Antibody variants against a Microbacteriaceae DUF541 domain-containing protein

An arginine projecting from a helix marked the site on the target, a DUF541 domain-containing protein from Microbacteriaceae. In the starting antibody Fv, a glutamate from each chain formed a salt bridge with it, while the surrounding loops covered the helix and a neighbouring strand. All structures and effects on binding described here were computed predictions, plausible estimates rather than measurements.

Target sequence: MTKVVGTLRSTETQDSEGSGDNISEARQAAIAALNLDGFELQQVNTVTSKATGETTIKARARSTATKPLEASGANYSAALESYRASVLEGWQSQNLREVRE

Starting Fv: VH: QVQLVESGGGVVRPGRSLRLSCAASGFTFSDSEMNWVRQAPGKGLEWVAYIYSRRNKKYYRDSVKGRFTISRDDSKNTLYLQMNSLRTEDTAVYYCARDNAIDGSGYEWDDEGLVWGLGTTVTVSS VL: DIVMTQSPLSLSVTPGEPASISCRSSQSVIVVNGISFLDWYLQKPGHSPQLLIYLNSFRASGVPDRFSGSGSGTEYTLKISRVEAEDVGVYYCMQEGPYSLTFGQGTKLEIK

Computed backbone of the complex, before any changes:
């Protein structure tokens, strides 16, 4: 009996936009529009609207949610197959290792 | 390629005037907020003036108010600093600095913060 | 008016050793959603300043991950985990205001 363990991290993101009379106000608005409860700020960049020529700031935050995942099988290959099948859409596996016990 | 090239520096006596220019290329100048920042010999950086992407909103450090005028000509992609009643304390390298670039071609990611020109030297001495 | 005070004003570091530069503001910088509007610049000898860190935590394009920013409120720190010869220059913190910018007085980093 072989056991593998890992950590799933959510791939969920939030995106926001901000506008203002100047770049500082637009940046503040984009960051303020994010809900960072359970998310961490990942990126803040200036973008141009080709259609209007207006300054916008875009911000992105990524979920900090994690959960453990483990699976067992008759051998390592079987345990790994079971583990991979248990990774749900919207989650990414990290730190996969075999457990000896 | 973002480029900012300052010109118009020189050696002048106190009380005289100089006009600095900053030629901009590689970004949509009319959408950018622009600064002048200076550095006296052997000293640190000192912000001088700021102009919004809309030409009529301008801000200055207290020591230059009433003597310096920041302006822009969006048709020529050029930033200006008119410096009147120059003092020996105004001796510095003057940098043109863009806060952000905005590209009219669509959404394009760029670094935040200031992008700096090469600088032009102003020496005020008798 | 906000005043930004750096310490030390000069430091001499053996290559491969860490360095830490502090920046203190006389009043809180702009903070939105826990994000501080404080940047770090490096001016290498003979060059214009270049952005290192913006919004206290984001490295500018091309900046190595041995540089990091931290802090909140009125106290901020730039850390270099292992100083290299190319890191020589003057480091400035800068607060971003809506209508003005304020630099610290600079910290000169030299190699021993």
């Amino acid at each position: 009996m072989t056991k593998v363990v890992g950590t799933l991290r959510s791939t969920e993101t939030q995106d926001s936009e901000g506008s203002g009379d100047n770049i500082s106000e637009a940046r503040q608005a984009a960051i303020a529009a994010l809900n960072l409860d359970g998310f961490e700020l990942q990126q803040v960049n200036t973008v141009t609207s080709k259609a209007t020529g207006e300054t916008t700031i875009k911000a992105r935050a990524r979920s900090t949610a994690t959960k453990p995942l483990e699976a067992s099988g008759a051998n390592y290959s079987a345990a790994l197959e079971s583990y991979r099948a248990s990774v749900l859409e919207g989650w990414q596996s990290q730190n996969l290792r075999e457990v000896r016990e | 390629q973002v480029q900012l090239v300052e010109s118009g520096g020189g050696v002048v006596r106190p009380g005289r005037s100089l006009r600095l220019s900053c030629a901009a290329s590689g970004f949509t100048f009319s959408d950018s907020e622009m600064n002048w920042v200076r550095q006296a010999p052997g000293k640190g950086l000192e912000w001088v003036a700021y102009i919004y992407s809309r030409r009529n909103k301008k801000y200055y450090r207290d020591s230059v108010k009433g003597r310096f005028t920041i302006s822009r000509d969006d048709s020529k992609n050029t930033l200006y600093l008119q410096m009147n009643s120059l003092r020996t304390e105004d001796t510095a390298v003057y940098y043109c600095a863009r806060d952000n670039a905005i590209d009219g071609s669509g959404y394009e990611w760029d670094d935040e913060g200031l992008v700096w020109g090469l600088g032009t030297t102003v020496t005020v001495s008798s | 008016d906000i005043v930004m005070t750096q310490s030390p004003l000069s430091l001499s570091v053996t290559p491969g050793e860490p360095a830490s530069i502090s920046c203190r503001s006389s009043q809180s910088v702009i903070v939105v959603n826990g994000i501080s509007f404080l940047d770090w610049y490096l001016q290498k000898p003979g060059h214009s300043p270049q952005l290192l860190i913006y919004l206290n935590s984001f490295r500018a394009s091309g900046v190595p991950d041995r540089f990091s920013g931290s802090g909140s409120g009125t106290e901020y720190t730039l850390k270099i985990s292992r100083v290299e010869a190319e890191d020589v220059g003057v480091y400035y913190c800068m607060q971003e205001g809506p209508y003005s910018l304020t630099f610290g007085q600079g910290t000169k980093l030299e190699i021993k």

Residues were numbered sequentially along each chain rather than by an antibody scheme, making the target's arginine Arg27. Each variant was built on and compared with the current lead, initially the starting Fv.

Light-chain Val32Tyr replaced a valine that rested against Gln28, Ile31 and Ala32 of the target helix. Predicted affinity was lower, and the starting Fv remained the current lead. The variant could not be placed reliably on the target, but an aromatic ring may have been too large for a position so close to the helix.

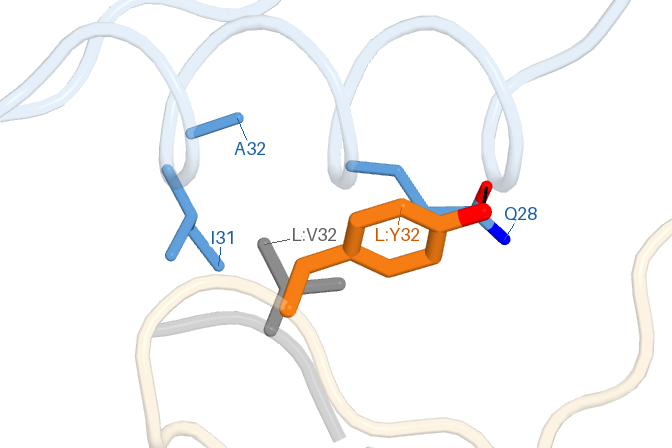
Light-chain Val32Tyr, with the old side chain in gray, the new one in orange, and target Gln28, Ile31 and Ala32 in blue. Here and below, any dashes link polar atoms that lie close in one sampled model; a bond that most other predictions lack is treated as absent in the text.

Heavy-chain Glu33Arg/light-chain Ile30Tyr altered both chains. The glutamate had contacted target Asn22 and Ile23 and hydrogen-bonded to the Ile23 backbone, and the isoleucine had touched target Gln28. The pair lowered predicted affinity and was dropped. Its binding geometry was uncertain. Arginine cannot accept a hydrogen bond through its side chain as glutamate does, although either replacement could have been responsible.

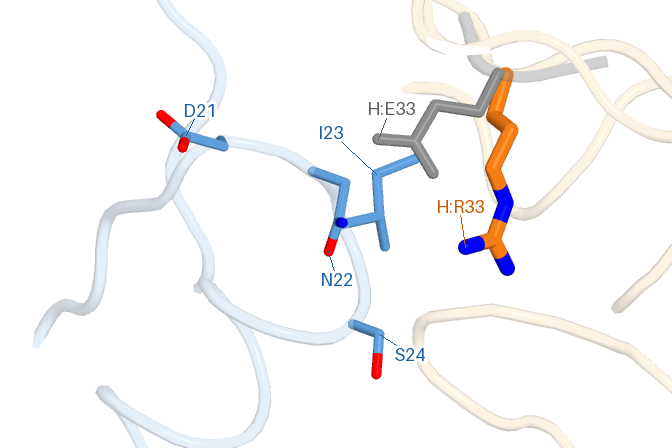
Heavy-chain Glu33Arg, overlaid on the earlier design's pose, near target Asp21, Asn22, Ile23 and Ser24.

Heavy-chain Ser105Ile/light-chain Val32Lys changed a serine that grazed target Lys50 and the valine facing target Gln28, Ile31 and Ala32. This variant had lower predicted affinity and was set aside. No dependable complex emerged. A charge against the nonpolar part of the helix was a plausible cause, but its effect was not separated from that of the new isoleucine.

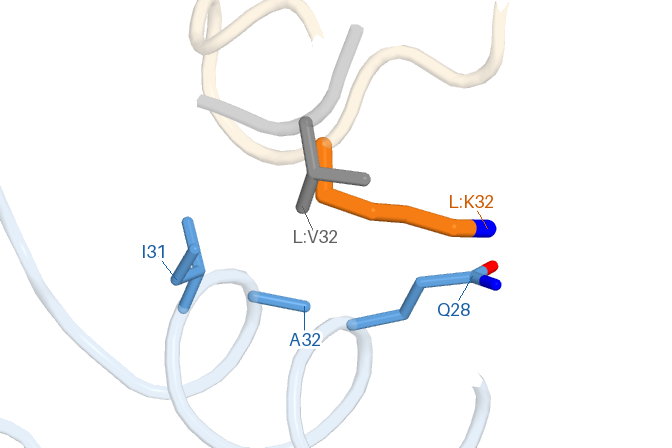
Light-chain Val32Lys beside target Gln28, Ile31 and Ala32.

Heavy-chain Ile102Gly removed a CDR-H3 side chain that only brushed Thr46, Val47 and Thr48 of the target strand. Predicted affinity was higher, and the variant became the current lead. The glycine stayed in marginal contact with target Thr46 and Thr48, while heavy-chain Asp99 gained a salt bridge to target Arg27. Less bulk and a freer backbone probably let the loop settle more favourably.

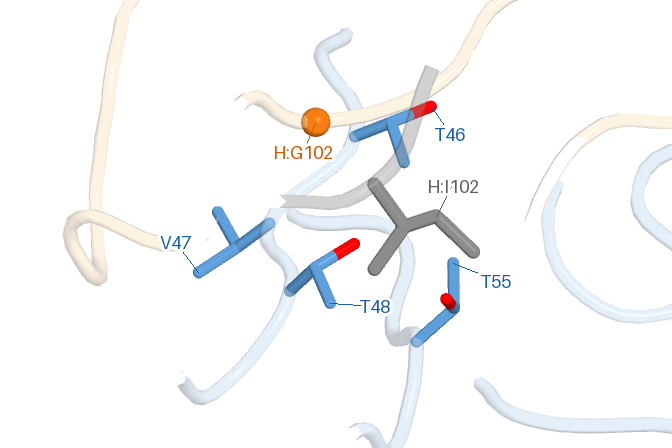
Heavy-chain Ile102Gly with target Thr46, Val47, Thr48 and Thr55.

Light-chain Tyr54Thr shortened a framework residue that lay against target Arg27 and hydrogen-bonded to it. Predicted affinity was essentially unchanged, so the current lead stood. Threonine made no lasting target contact, heavy-chain Asp99 lost its salt bridge, and heavy-chain Glu112 left target Val44. Gains elsewhere may have compensated: heavy-chain Tyr52 and Lys57 engaged target Asp21, and light-chain Tyr99 hydrogen-bonded to target Glu25.

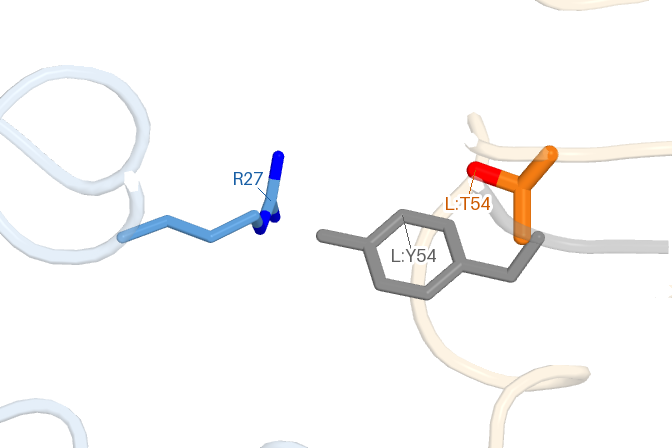
Light-chain Tyr54Thr and target Arg27.

Light-chain Asn33Asp replaced an amide that hydrogen-bonded to the backbone of target Ile31 and Leu34 and sat against Ile31 and Leu36. Predicted affinity was far lower, and the replacement was rejected. No reliable binding mode was found. The end of a helix exposes carbonyl oxygens, so the likely explanation was that asparagine donated hydrogen bonds to them, whereas the similarly sized aspartate offered only a repelling negative charge.

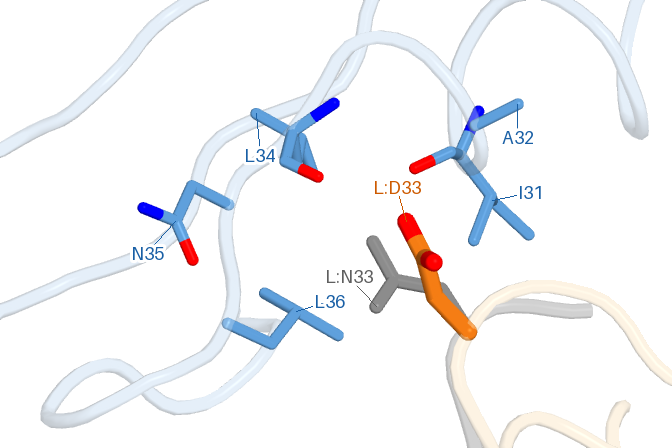
Light-chain Asn33Asp among target Ile31, Ala32, Leu34, Asn35 and Leu36.

Heavy-chain Arg54Gly removed a CDR-H2 side chain in glancing contact with target Gly53. The variant matched the current lead in predicted affinity and was not adopted. Glycine had no persistent partner, though heavy-chain Tyr52 and Lys57 picked up target Asp21, and light-chain Tyr99 bonded to target Glu25. The arginine apparently contributed little in this setting.

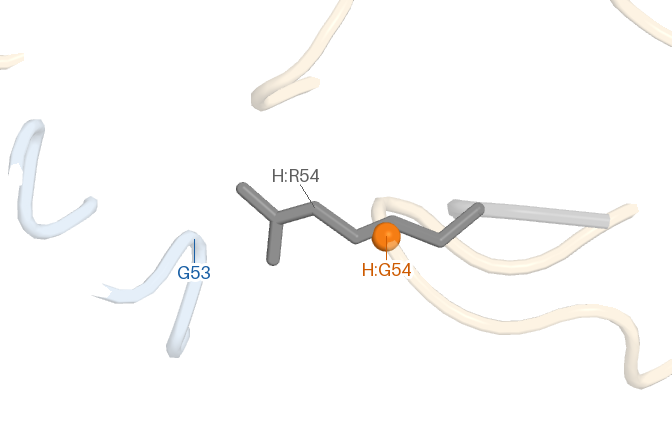
Heavy-chain Arg54Gly near target Gly53.

Light-chain Tyr54Glu put an acid in place of the tyrosine that contacted and hydrogen-bonded to target Arg27. Little changed in predicted affinity, and the tyrosine was retained. The glutamate formed a salt bridge with Arg27, but heavy-chain Asp99 and Glu112 lost theirs, and heavy-chain Tyr52 lost its hydrogen bond to target Asn22. The acids seemed to compete for the arginine instead of adding their effects.

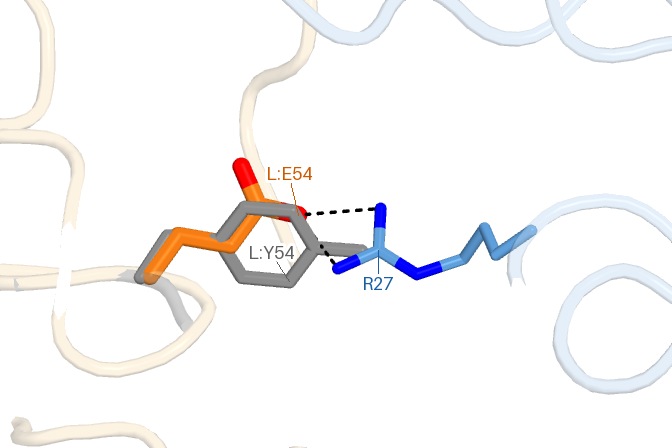
Light-chain Tyr54Glu and target Arg27.

Heavy-chain Glu33Lys/light-chain Phe58His exchanged the glutamate bonded to the target Ile23 backbone and a phenylalanine lying on target Leu41 and Gln42. Lower predicted affinity ruled the pair out. The modelled complex was too uncertain to show new contacts. Charge reversal at the start of the helix, a more polar ring beside the leucine, or both might have been the cause.

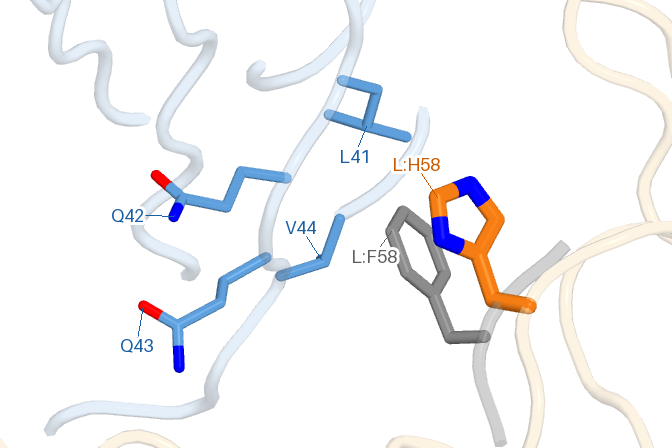
Light-chain Phe58His with target Leu41, Gln42, Gln43 and Val44.

Heavy-chain Glu112Tyr replaced a CDR-H3 glutamate that formed a salt bridge with target Arg27, touched Val44 and Asn45, and hydrogen-bonded to the backbone of Asn45 and Thr46. The variant showed higher predicted affinity and took over as the current lead. Tyrosine gave up those polar bonds and lay against Arg27. Heavy-chain Tyr52 gained contact with target Asp21 while losing its hydrogen bond to Asn22, and light-chain Tyr99 bonded to target Glu25. With other acids already serving the arginine, an aromatic surface may have been worth more than another charge.

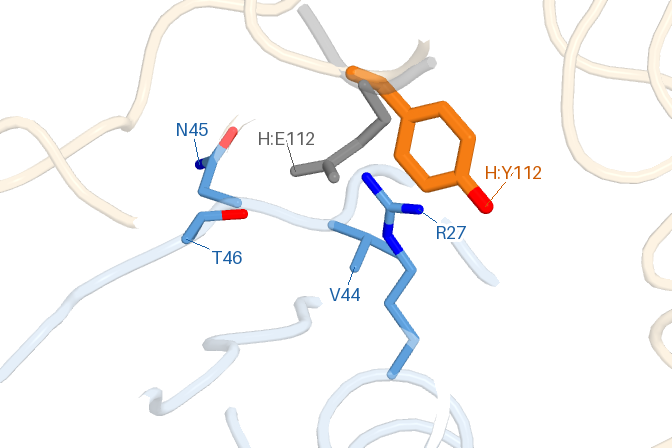
Heavy-chain Glu112Tyr with target Arg27, Val44, Asn45 and Thr46.

Heavy-chain Arg55Tyr/Asn100Val changed an arginine salt-bridged to target Asp21 and an asparagine whose backbone hydrogen-bonded to target Thr46. Predicted affinity stayed about level, and neither replacement was kept. Tyrosine still touched Asp21, without the charge pairing, and valine preserved the backbone bond, which needs no particular side chain. Both positions appeared tolerant, although opposing effects could have cancelled.

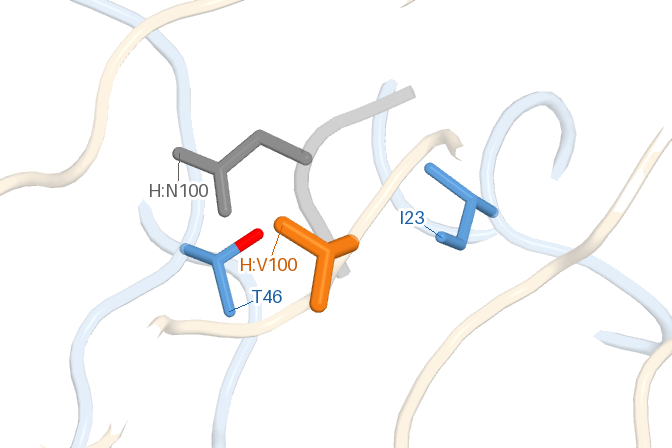
Heavy-chain Asn100Val near target Ile23 and Thr46.

Light-chain Phe58Trp enlarged the CDR-L2 ring that covered target Leu41 and Gln42. Predicted affinity came out lower, leaving the current lead in place. Tryptophan kept the contact with Leu41 but not Gln42, suggesting that the larger ring fitted this part of the strand poorly.

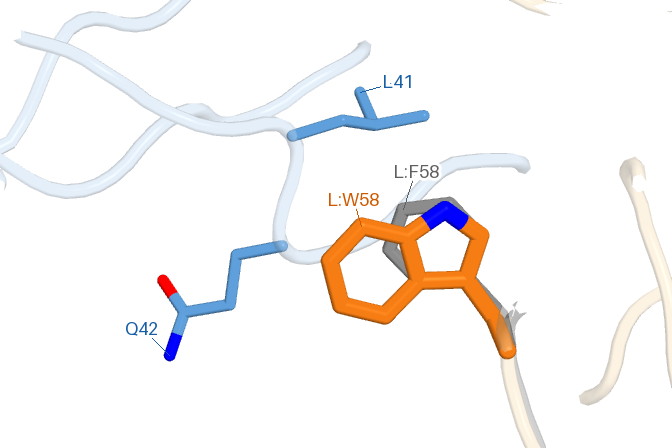
Light-chain Phe58Trp beside target Leu41 and Gln42.

Light-chain Tyr99Asp replaced a CDR-L3 tyrosine hydrogen-bonded to target Glu25. There was no clear shift in predicted affinity, and the variant was not carried forward. Aspartate found no stable partner, and several other contacts lapsed, including that of light-chain Asn33 with target Ile31. These losses were perhaps offset as heavy-chain Tyr50 and Tyr59 reached target Asn22 and the backbone of light-chain Gly97 bonded to target Ser24.

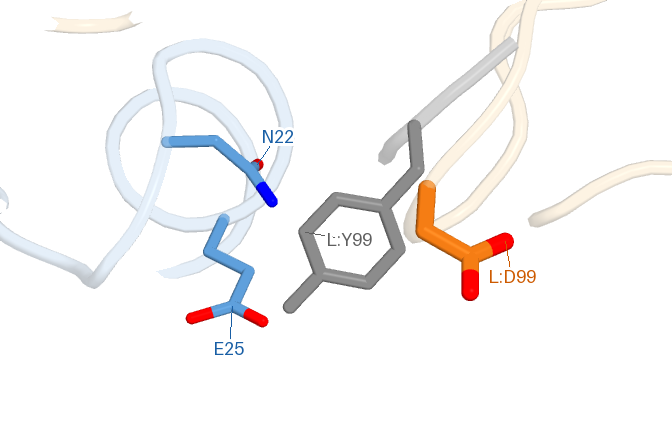
Light-chain Tyr99Asp with target Asn22 and Glu25.

Heavy-chain Gly106Ser added a small side chain at a CDR-H3 position that did not consistently touch the target. Predicted affinity was similar, so the glycine stayed. Serine also remained clear of the target, which probably explained the tolerance, although heavy-chain Tyr112 gained contact with target Val44.

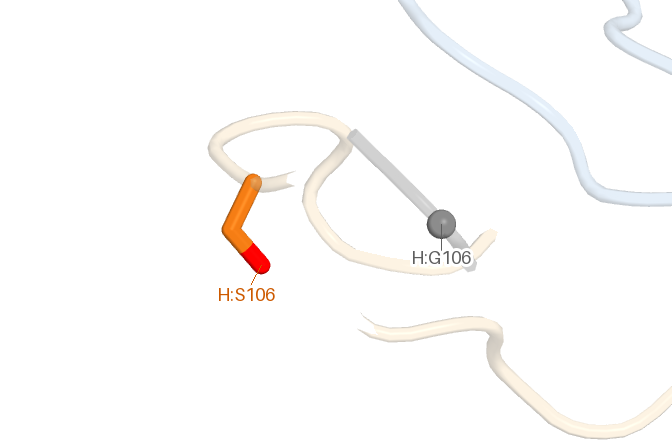
Heavy-chain Gly106Ser, with the old binder overlaid on the new pose and no target residue near enough to draw.

Heavy-chain Trp109Thr/light-chain Phe58Leu reduced two aromatic residues along the target strand, the tryptophan on Gln43 and Val44 and the phenylalanine on Leu41 and Gln42. Together they gave higher predicted affinity, and the variant became the current lead. Leucine kept the phenylalanine's partners, while threonine made a backbone-to-backbone hydrogen bond with target Thr46. Heavy-chain Gly106 paired likewise with target Thr48, and heavy-chain Glu108 bonded to target Asn45. Heavy-chain Asn100 traded its bond to Thr46 for contact with target Ile23, and heavy-chain Glu33 lost touch with target Asn22. Reduced bulk may have let CDR-H3 align with the strand edge, but neither replacement was tested alone.

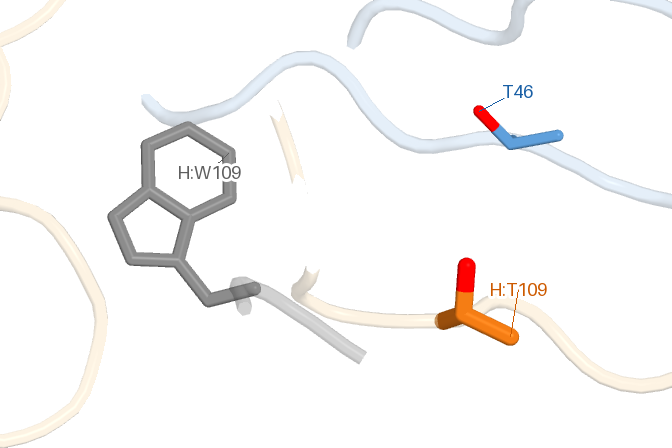
Heavy-chain Trp109Thr near target Thr46, with the old binder overlaid on the new pose.

Heavy-chain Tyr52His changed a CDR-H2 ring resting on target Asp21 and Asn22. Predicted affinity hardly moved, and the current lead was retained. Histidine hydrogen-bonded to the Asp21 backbone, heavy-chain Glu33 regained Asn22, and the backbone of heavy-chain Thr109 bonded to target Asn45, while that of heavy-chain Ser105 released target Lys50. The gains and losses presumably balanced.

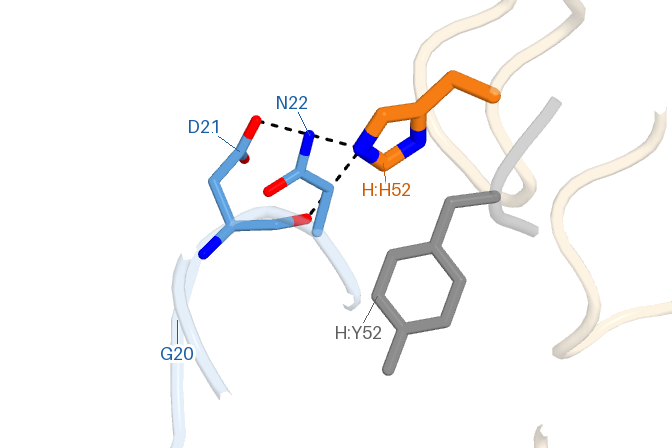
Heavy-chain Tyr52His with target Gly20, Asp21 and Asn22.

The best design overall carried heavy-chain Ile102Gly/Trp109Thr/Glu112Tyr and light-chain Phe58Leu. Its predicted affinity was far higher than that of the starting Fv, and its interface was modelled with moderate confidence.

Final Fv: VH: QVQLVESGGGVVRPGRSLRLSCAASGFTFSDSEMNWVRQAPGKGLEWVAYIYSRRNKKYYRDSVKGRFTISRDDSKNTLYLQMNSLRTEDTAVYYCARDNAGDGSGYETDDYGLVWGLGTTVTVSS VL: DIVMTQSPLSLSVTPGEPASISCRSSQSVIVVNGISFLDWYLQKPGHSPQLLIYLNSLRASGVPDRFSGSGSGTEYTLKISRVEAEDVGVYYCMQEGPYSLTFGQGTKLEIK

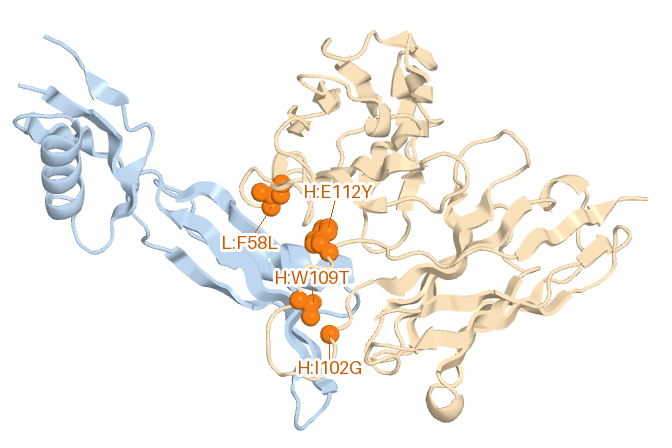
The whole final complex, with the target in pale blue, the binder in pale orange and side chains that differ from the start as orange spheres.

On the target helix, the predictions favoured a compact nonpolar residue at light-chain position 32 and, most clearly, a hydrogen-bond donor such as asparagine at light-chain position 33. Light-chain Ile35, Phe37 and Leu55 completed the nonpolar cover over target Ile31. Heavy-chain Glu33 held the backbone at the other end of the helix, though it was only ever changed alongside another residue. Around target Arg27, the favoured arrangement combined acids, heavy-chain Asp99 and light-chain Glu96, with an aromatic ring at heavy-chain position 112. An extra acid at light-chain position 54 brought no predicted benefit.

Along the target strand, the predictions favoured a slim CDR-H3, with glycine at heavy-chain position 102 and a backbone able to pair with target Thr46 and Thr48. Heavy-chain Thr109 and a medium-sized nonpolar residue, light-chain Leu58, were supported only as a pair. The choices to avoid were aspartate at light-chain position 33, tyrosine at light-chain position 32 and tryptophan at light-chain position 58, and, less certainly, a positive charge at heavy-chain position 33 or light-chain position 32.